Nanobody variants against an SRPBCC family protein

The starting design was a 118-residue nanobody that sat against an SRPBCC family protein from Actinomycetes, mainly through CDR3.

Target sequence: MRVQLTGHVNVPQPATDSLQLFTPRGEERWVPGWKPRFPEPAPDDTAPGTVFETTGHGETTTWVVIDRTPDRVSYARVTPGSRAGTVTVQARDTTVEVTYDLTALSAAAEPALEEFAAGYGDFLKGWEAAIAEAGLA

Starting nanobody: ELQLVESGGGLVQAGGSLTVSCAASGHTFRYFAMGWSRQAPGKERELVAYISPRGKANYEDTVKGRFTISRDNAKNTLYLQMNSLKPEDTAMYYCARIFSPADGFLYWGQGTQVTVSG

Folding the sequences together gives this model.
């Protein structure tokens, strides 16, 4: 099972400056429980090839920065035995466009991935609300 | 700032019932999946139930049929009704905001103790 999900989050203008909120260290400011761990020192946490790990819901996810440009940041990520794929955040005029492209790595992971897909709009509204709640909007 | 405050814990006899609740601050409650995690002494914290923003419940096999998760978005309140309690259910129970169901990022409160004698 593979899902590709695209949606938008309203962000402070200009959207290219707001990309800093969607970096490993930037997400600490508004994503409760987000604690990226860098196996090697990473002064620039979005240099392509940077590796970091996060733990949530009893699972550890390994992330690799694929690309960082003035208007885009993208990551590969693997949650072993569960799901793997990419996350891309692209600055647009007044928003950032967020794309999750995920493949289930087991049949047991498919129900959670289906639920994520069905709720993707609410998920992104939650991002927007959490950024505002952190005083960053 | 988000705050989650659990209540309703206590001592119950095996086979008994207990409802714990969680009050959430702020206006973001309705956008997130919410859950209950528990941690017994010397064990890892485990998510035992979660509920989507629109009310779809999911349970770990060890509690399915005995526990019921529910939410009231108007009151920013999450509930866990626990029936047929066993000594193995003894743990600190934490209310959790599940930020990303696919990624599993959680934020939780200070917990409420549930102790099942037997």
């Amino acid at each position: 099972m593979r899902v590709q999900l695209t949606g938008h989050v309203n962000v402070p203008q200009p959207a290219t400056d707001s990309l800093q909120l969607f970096t490993p260290r930037g997400e600490e400011r508004w994503v409760p429980g987000w604690k990226p761990r860098f196996p090697e020192p990473a002064p620039d946490d979005t240099a392509p090839g940077t590796v970091f790990e996060t733990t949530g819901h009893g699972e550890t996810t390994t992330w690799v920065v694929i690309d960082r440009t003035p208007d885009r940041v993208s990551y590969a990520r693997v949650t072993p035995g569960s799901r793997a794929g990419t996350v891309t955040v692209q600055a647009r005029d007044t928003t950032v466009e967020v794309t999750y492209d995920l493949t289930a790595l087991s049949a047991a992971a498919e129900p959670a991935l289906e639920e994520f897909a069905a709720g993707y709009g609410d998920f992104l509204k939650g991002w927007e609300a959490a950024i505002a709640e952190a005083g960053l909007a | 700032e988000l705050q989650l405050v659990e209540s309703g814990g206590g001592l119950v006899q095996a086979g008994g019932s207990l409802t714990v609740s969680c009050a959430a601050s702020g206006h973001t409650f309705r956008y997130f999946a919410m859950g209950w995690s528990r941690q017994a002494p010397g064990k890892e914290r485990e998510l035992v139930a979660y509920i989507s923003p629109r009310g779809k419940a999911n349970y770990e096999d060890t509690v399915k049929g005995r526990f019921t998760i529910s939410r009231d978005n108007a009151k920013n309140t999450l509930y866990l009704q626990m029936n047929s309690l066993k000594p193995e259910d003894t743990a600190m129970y934490y209310c959790a905001r599940i930020f990303s169901p696919a990624d599993g990022f959680l934020y939780w409160g200070q917990g409420t103790q549930v102790t099942v004698s037997g």

Numbering is sequential along each chain and follows no antibody scheme. In CDR1, T28, Y31 and F32 rested on the target helix bearing K125 to E133. In CDR3, F99 lay against target W30, V31 and W127, A102 met target F116, and D103 made a salt bridge to target R77. The end of CDR3 lay along the target loops around P32 and H57. All structures and outcomes here come from a prediction model, and real binding may differ.

Step 1. Computationally, the binder carrying A102F bound comparably to the parent, the best design so far. The alanine had packed only against target F116, whereas the ring also reached R83, A112 and L113, and the backbone hydrogen bond to R83 survived. Binder T28 also gained a hydrogen bond to target E133. The contacts do not explain the lack of benefit, and the parent was kept.

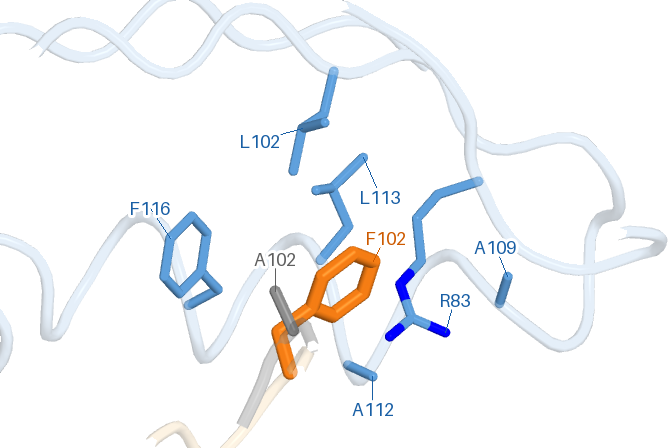
A102F, with the old side chain in gray, the new one in orange, and target residues including R83, A112, L113 and F116 in blue. The close-ups each come from a single predicted structure, whose polar contacts are dashed; a bond that most other predictions lack is treated as absent in the text.

Step 2. F99I yielded a looser predicted binder and was dropped. The phenylalanine had lain against target W30, V31 and W127. The variant could not be placed reliably, so it is only an inference that a shorter, branched side chain served this aromatic patch less well.

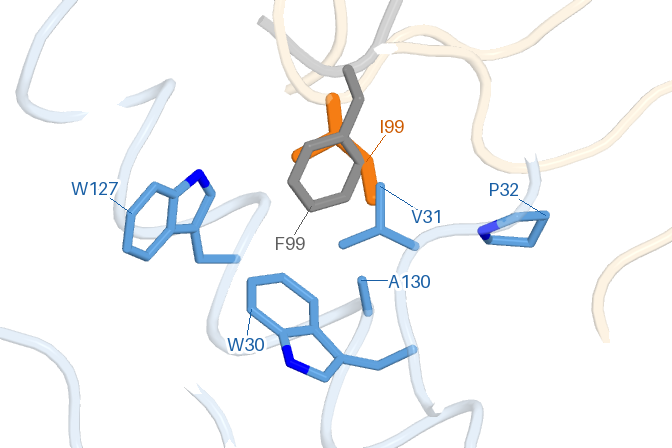
F99I beside target W30, V31, P32, W127 and A130.

Step 3. The P53A, A102K form was predicted to grip the target less tightly. Binder P53 had only grazed target D122, while A102 had contacted target R83 and F116. A lysine near that arginine might be repelled, but the variant had no dependable pose and neither mutation was tested alone. Both were discarded.

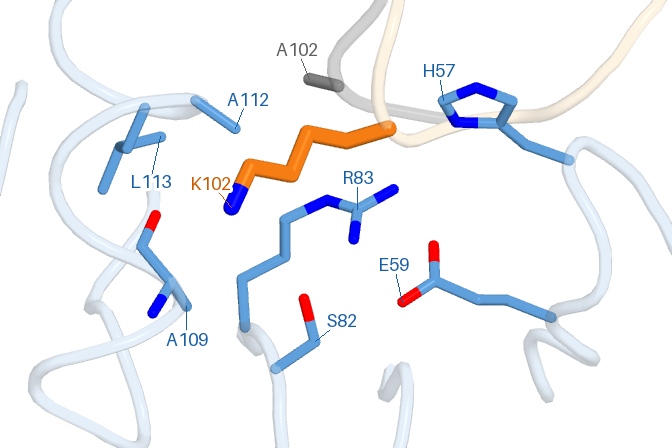
A102K, overlaid on the parent's pose, near target H57, E59, R83, A112 and L113.

Step 4. For Y107V, predicted binding moved neither up nor down. The valine touched target P32 just as the tyrosine had, suggesting that this end of CDR3 needed only a modest nonpolar contact. The parent kept its tyrosine.

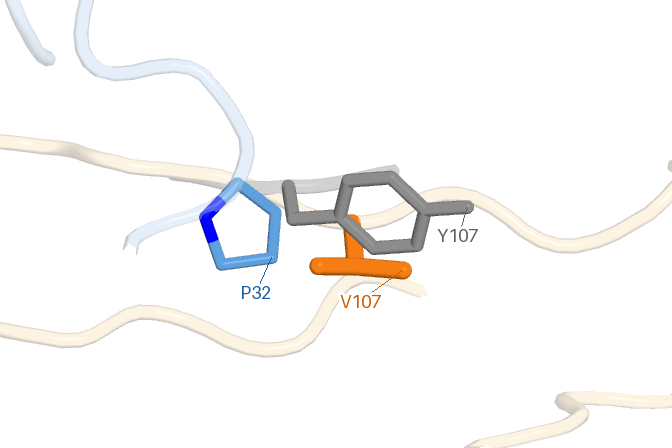
Y107V next to target P32.

Step 5. The predicted affinity of the F99Y variant came out ahead, and it became the parent. The ring kept target V31 but traded W30 and W127 for P32. At target H57, a hydrogen bond from framework S37 replaced the backbone one from binder G104. The hydroxyl plausibly favored a position away from the tryptophans, although the contacts do not show why that helped.

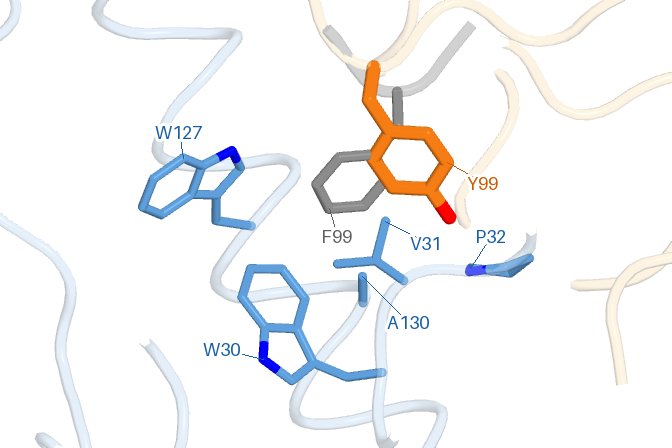
F99Y among target W30, V31, P32, W127 and A130.

Step 6. A102F and D103S together shifted predicted binding very favorably, and both were carried forward. Binder F102 gave up the alanine's backbone hydrogen bonds but spread across target R83, L102, A112, L113 and F116, a mostly hydrophobic surface suited to a large ring. Binder S103 lost the aspartate's bonds to target R77 and Y100 and merely brushed H57. In CDR2, R54 gained a salt bridge to target E115, while framework S37 lost its hydrogen bond. A102F had been neutral on the earlier parent, so the gain may have depended on the serine, the new Y99 or both.

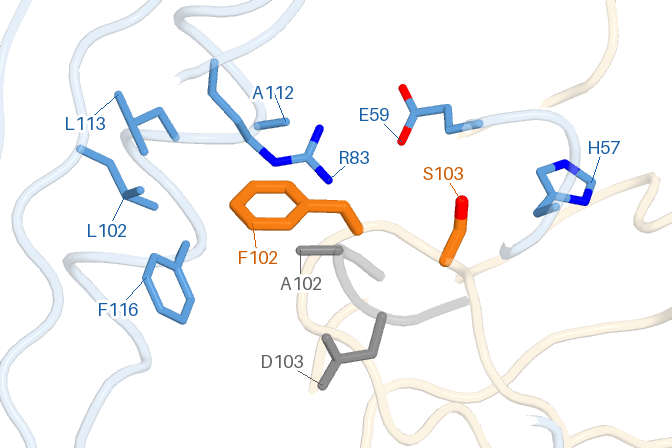
A102F and D103S, with the parent overlaid on the new pose, near target H57, R83, L102, L113 and F116.

Step 7. In the model, the binder carrying F105G bound better than the parent and replaced it. The phenylalanine had covered target V31, G33, W34, T54 and T55, whereas the glycine hardly touched anything. However, binder Y99 regained target V31, lost in the previous step, and binder S100 made a backbone hydrogen bond to target H57. Less bulk and a more flexible backbone may have let the rest of CDR3 settle.

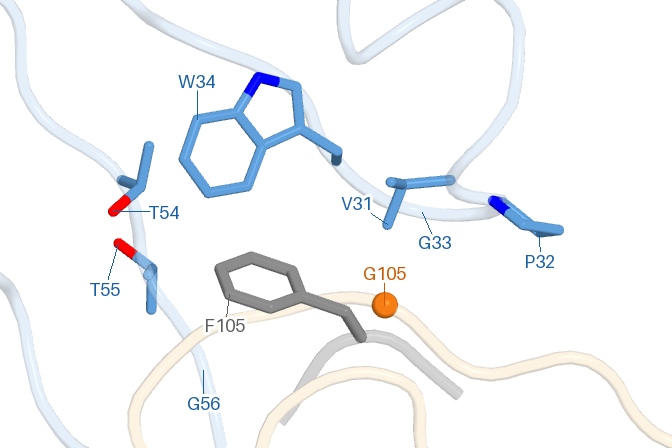
F105G alongside target V31, P32, G33, W34, T54 and T55.

Step 8. A33Y with Y99F yielded a binder predicted to be looser, and the pair was not kept. Binder A33 had made no steady contact, and the tyrosine only skimmed target E115 and F116. Binder F99 left target P32 and returned to W30 and W127, while binder S100 took over from P101 against target F116 and F123. This step alone could not separate the two mutations.

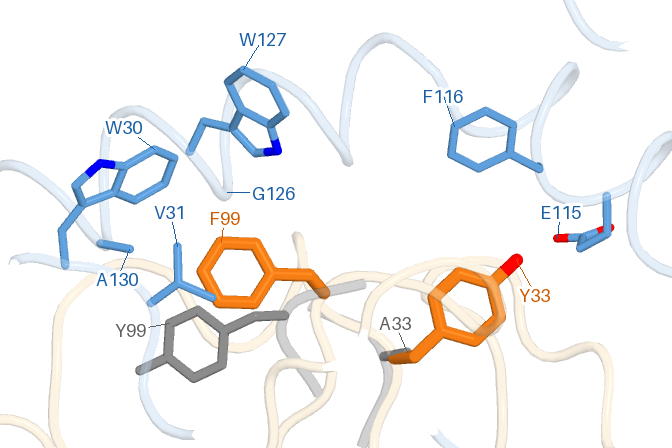
Y99F and A33Y with target W30, V31, E115, F116, W127 and A130.

Step 9. The form with Y99F alone was modelled to grip far less tightly, so the tyrosine stayed. The phenylalanine kept target V31, P32 and A130 and added W30 and W127. Yet binder R54 lost its salt bridge to target E115, and binder L106 its backbone hydrogen bond to target P32. Taken with step 5, this suggests that moving the ring toward the tryptophans came at the expense of the fit elsewhere.

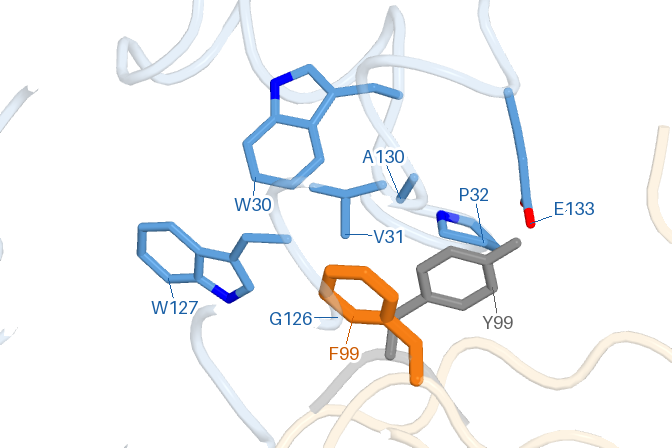
Y99F among target W30, V31, P32, W127 and A130.

Step 10. With S103Q, predicted binding went down, and the parent stood. The serine's backbone hydrogen bond to target H57 gave way to glutamine packing against target W34 and W63. Reaching those rings with a longer, neutral side chain apparently did not repay the lost bond.

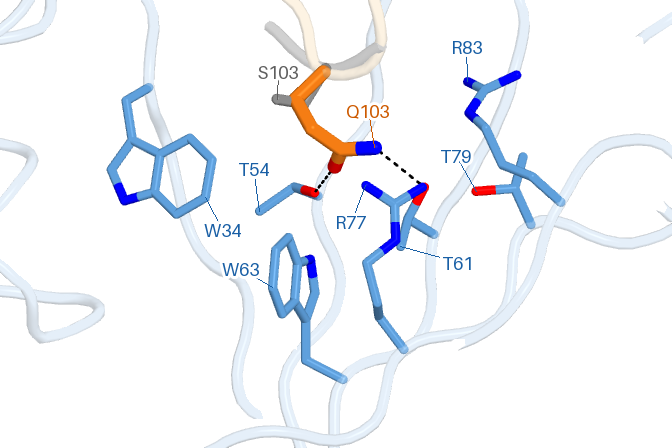
S103Q near target W34, T54, T61, W63 and R77.

Step 11. The computed affinity of the Y31F variant came out even with the parent's. Either ring lay against target D122 and K125, so the hydroxyl seemed dispensable here, in contrast to binder position 99. The mutation was not carried forward.

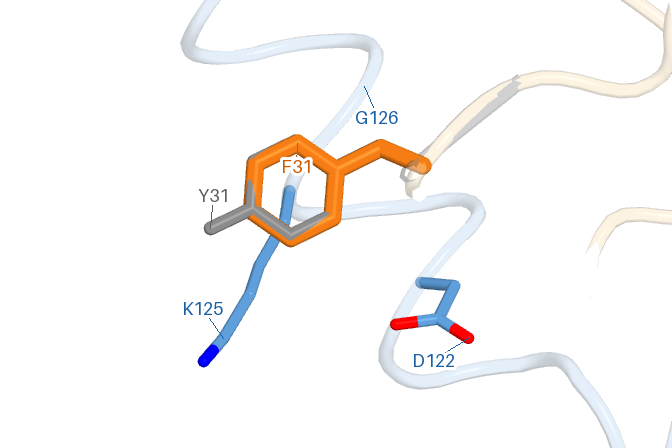
Y31F against target D122, K125 and G126.

Step 12. A33Y and S103D shifted predicted binding favorably, giving a new parent. The restored aspartate kept the backbone hydrogen bond to target H57, leaned on W34 and recovered the salt bridge to R77. Binder Y33 again made only glancing contact with target E115 and F116. The charge pairing is the more obvious explanation, but neither mutation was isolated, and the milder loss in step 8 than in step 9 leaves room for a contribution from Y33.

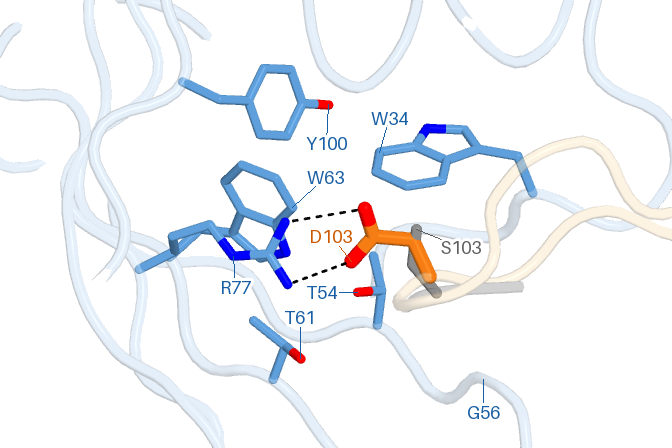
S103D near target W34, T54, W63, R77 and Y100.

Step 13. Computationally, the binder carrying S52R and P101G bound far worse and was set aside. Binder R52 replaced the serine's hydrogen bond to target E115 with a salt bridge, but binder R54 lost its own bridge to that glutamate. The proline had packed against target F116 and F123, whereas the glycine made only faint contacts. The pose shifted, and CDR1 lost contacts with target D122 and E133. Loss of the proline's rigidity and packing, competition between the arginines, or both could have been responsible.

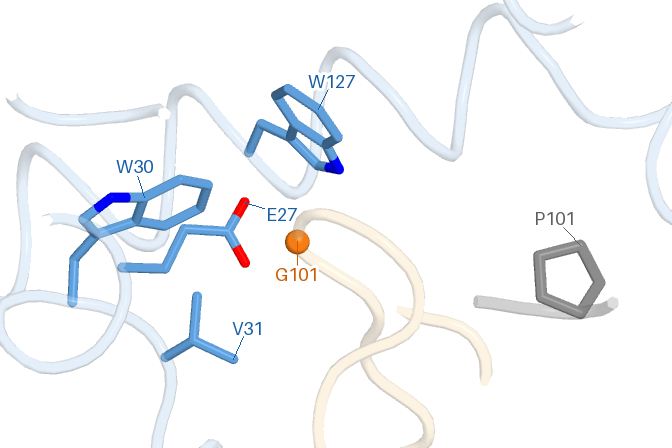
P101G, with the parent overlaid on the new pose, near target E27, W30, V31 and W127.

Step 14. P101K with F102D yielded a looser predicted binder, and neither was kept. The lysine lost the proline's aromatic partners and sat near the like charge of target R83. The aspartate formed a salt bridge with R83, but approached target E59 and abandoned the hydrophobic surface that the ring had covered. Charges seemed a poor exchange for nonpolar packing, though the cost cannot be divided between them.

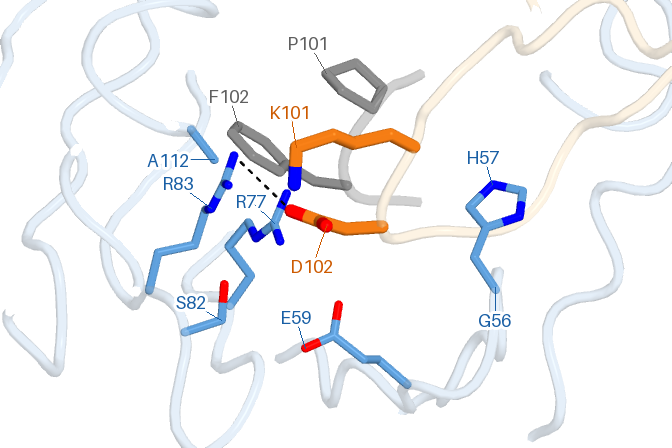
P101K and F102D near target H57, E59, R77, R83 and A112.

Step 15. The Y99G, D103E form was predicted to grip much less tightly, leaving the parent in place. The glycine gave up the tyrosine's packing against target V31, P32 and A130. The glutamate kept the salt bridge to target R77 but exchanged W34 and H57 for target Y100. Losing the ring is a likely cause, given how sensitive that position had been, but the longer acid may also have contributed.

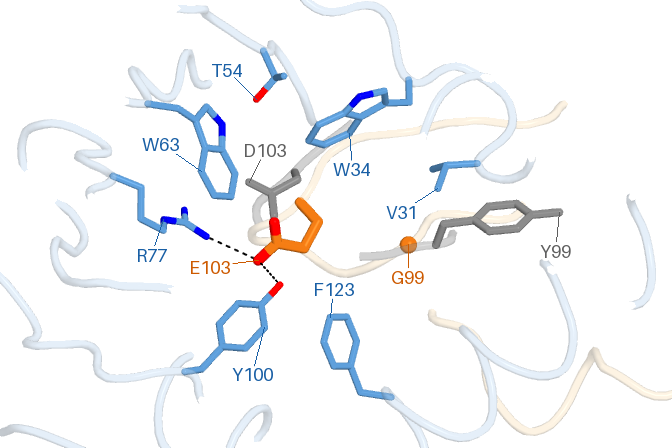
Y99G and D103E with target V31, W34, R77, Y100 and F123.

The best design overall came from step 12 and was predicted to bind far better than the start, with a confidently modelled interface. It carried A33Y, F99Y, A102F and F105G, with position 103 back at aspartate.

Final nanobody: ELQLVESGGGLVQAGGSLTVSCAASGHTFRYFYMGWSRQAPGKERELVAYISPRGKANYEDTVKGRFTISRDNAKNTLYLQMNSLKPEDTAMYYCARIYSPFDGGLYWGQGTQVTVSG

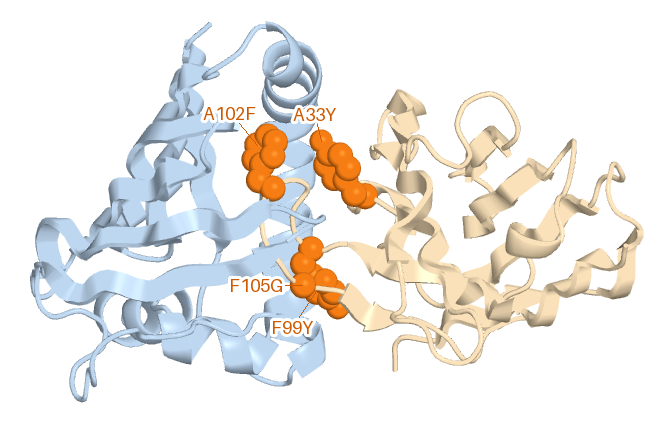
The final complex, with the target in pale blue, the binder in pale orange, and the side chains that differ from the start as orange spheres.

Against this target, the predictions favor an interface carried by CDR3. They favor tyrosine at 99 against target V31, P32 and A130, proline at 101 against target F116 and F123, and phenylalanine at 102 on the hydrophobic surface around target L113. A short side chain suits binder position 103, where aspartate can pair with target R77, and glycine does better than a bulky ring at 105. The preferences at 99 and 105 rest on single mutations, while those for P101, F102 and D103 rest on paired ones. Around this core, binder S52 and R54 hold target E115, and binder T28 and R97 hold target E133. Binder positions 31 and 107 tolerated the nonpolar replacements tried.

The predictions argue against phenylalanine or smaller residues at 99, glutamine at 103 and, less certainly, glycine at 101 or charges at 101 and 102. They also caution against adding packing for its own sake, since a side chain that touched more of the target sometimes did worse when polar contacts elsewhere were lost.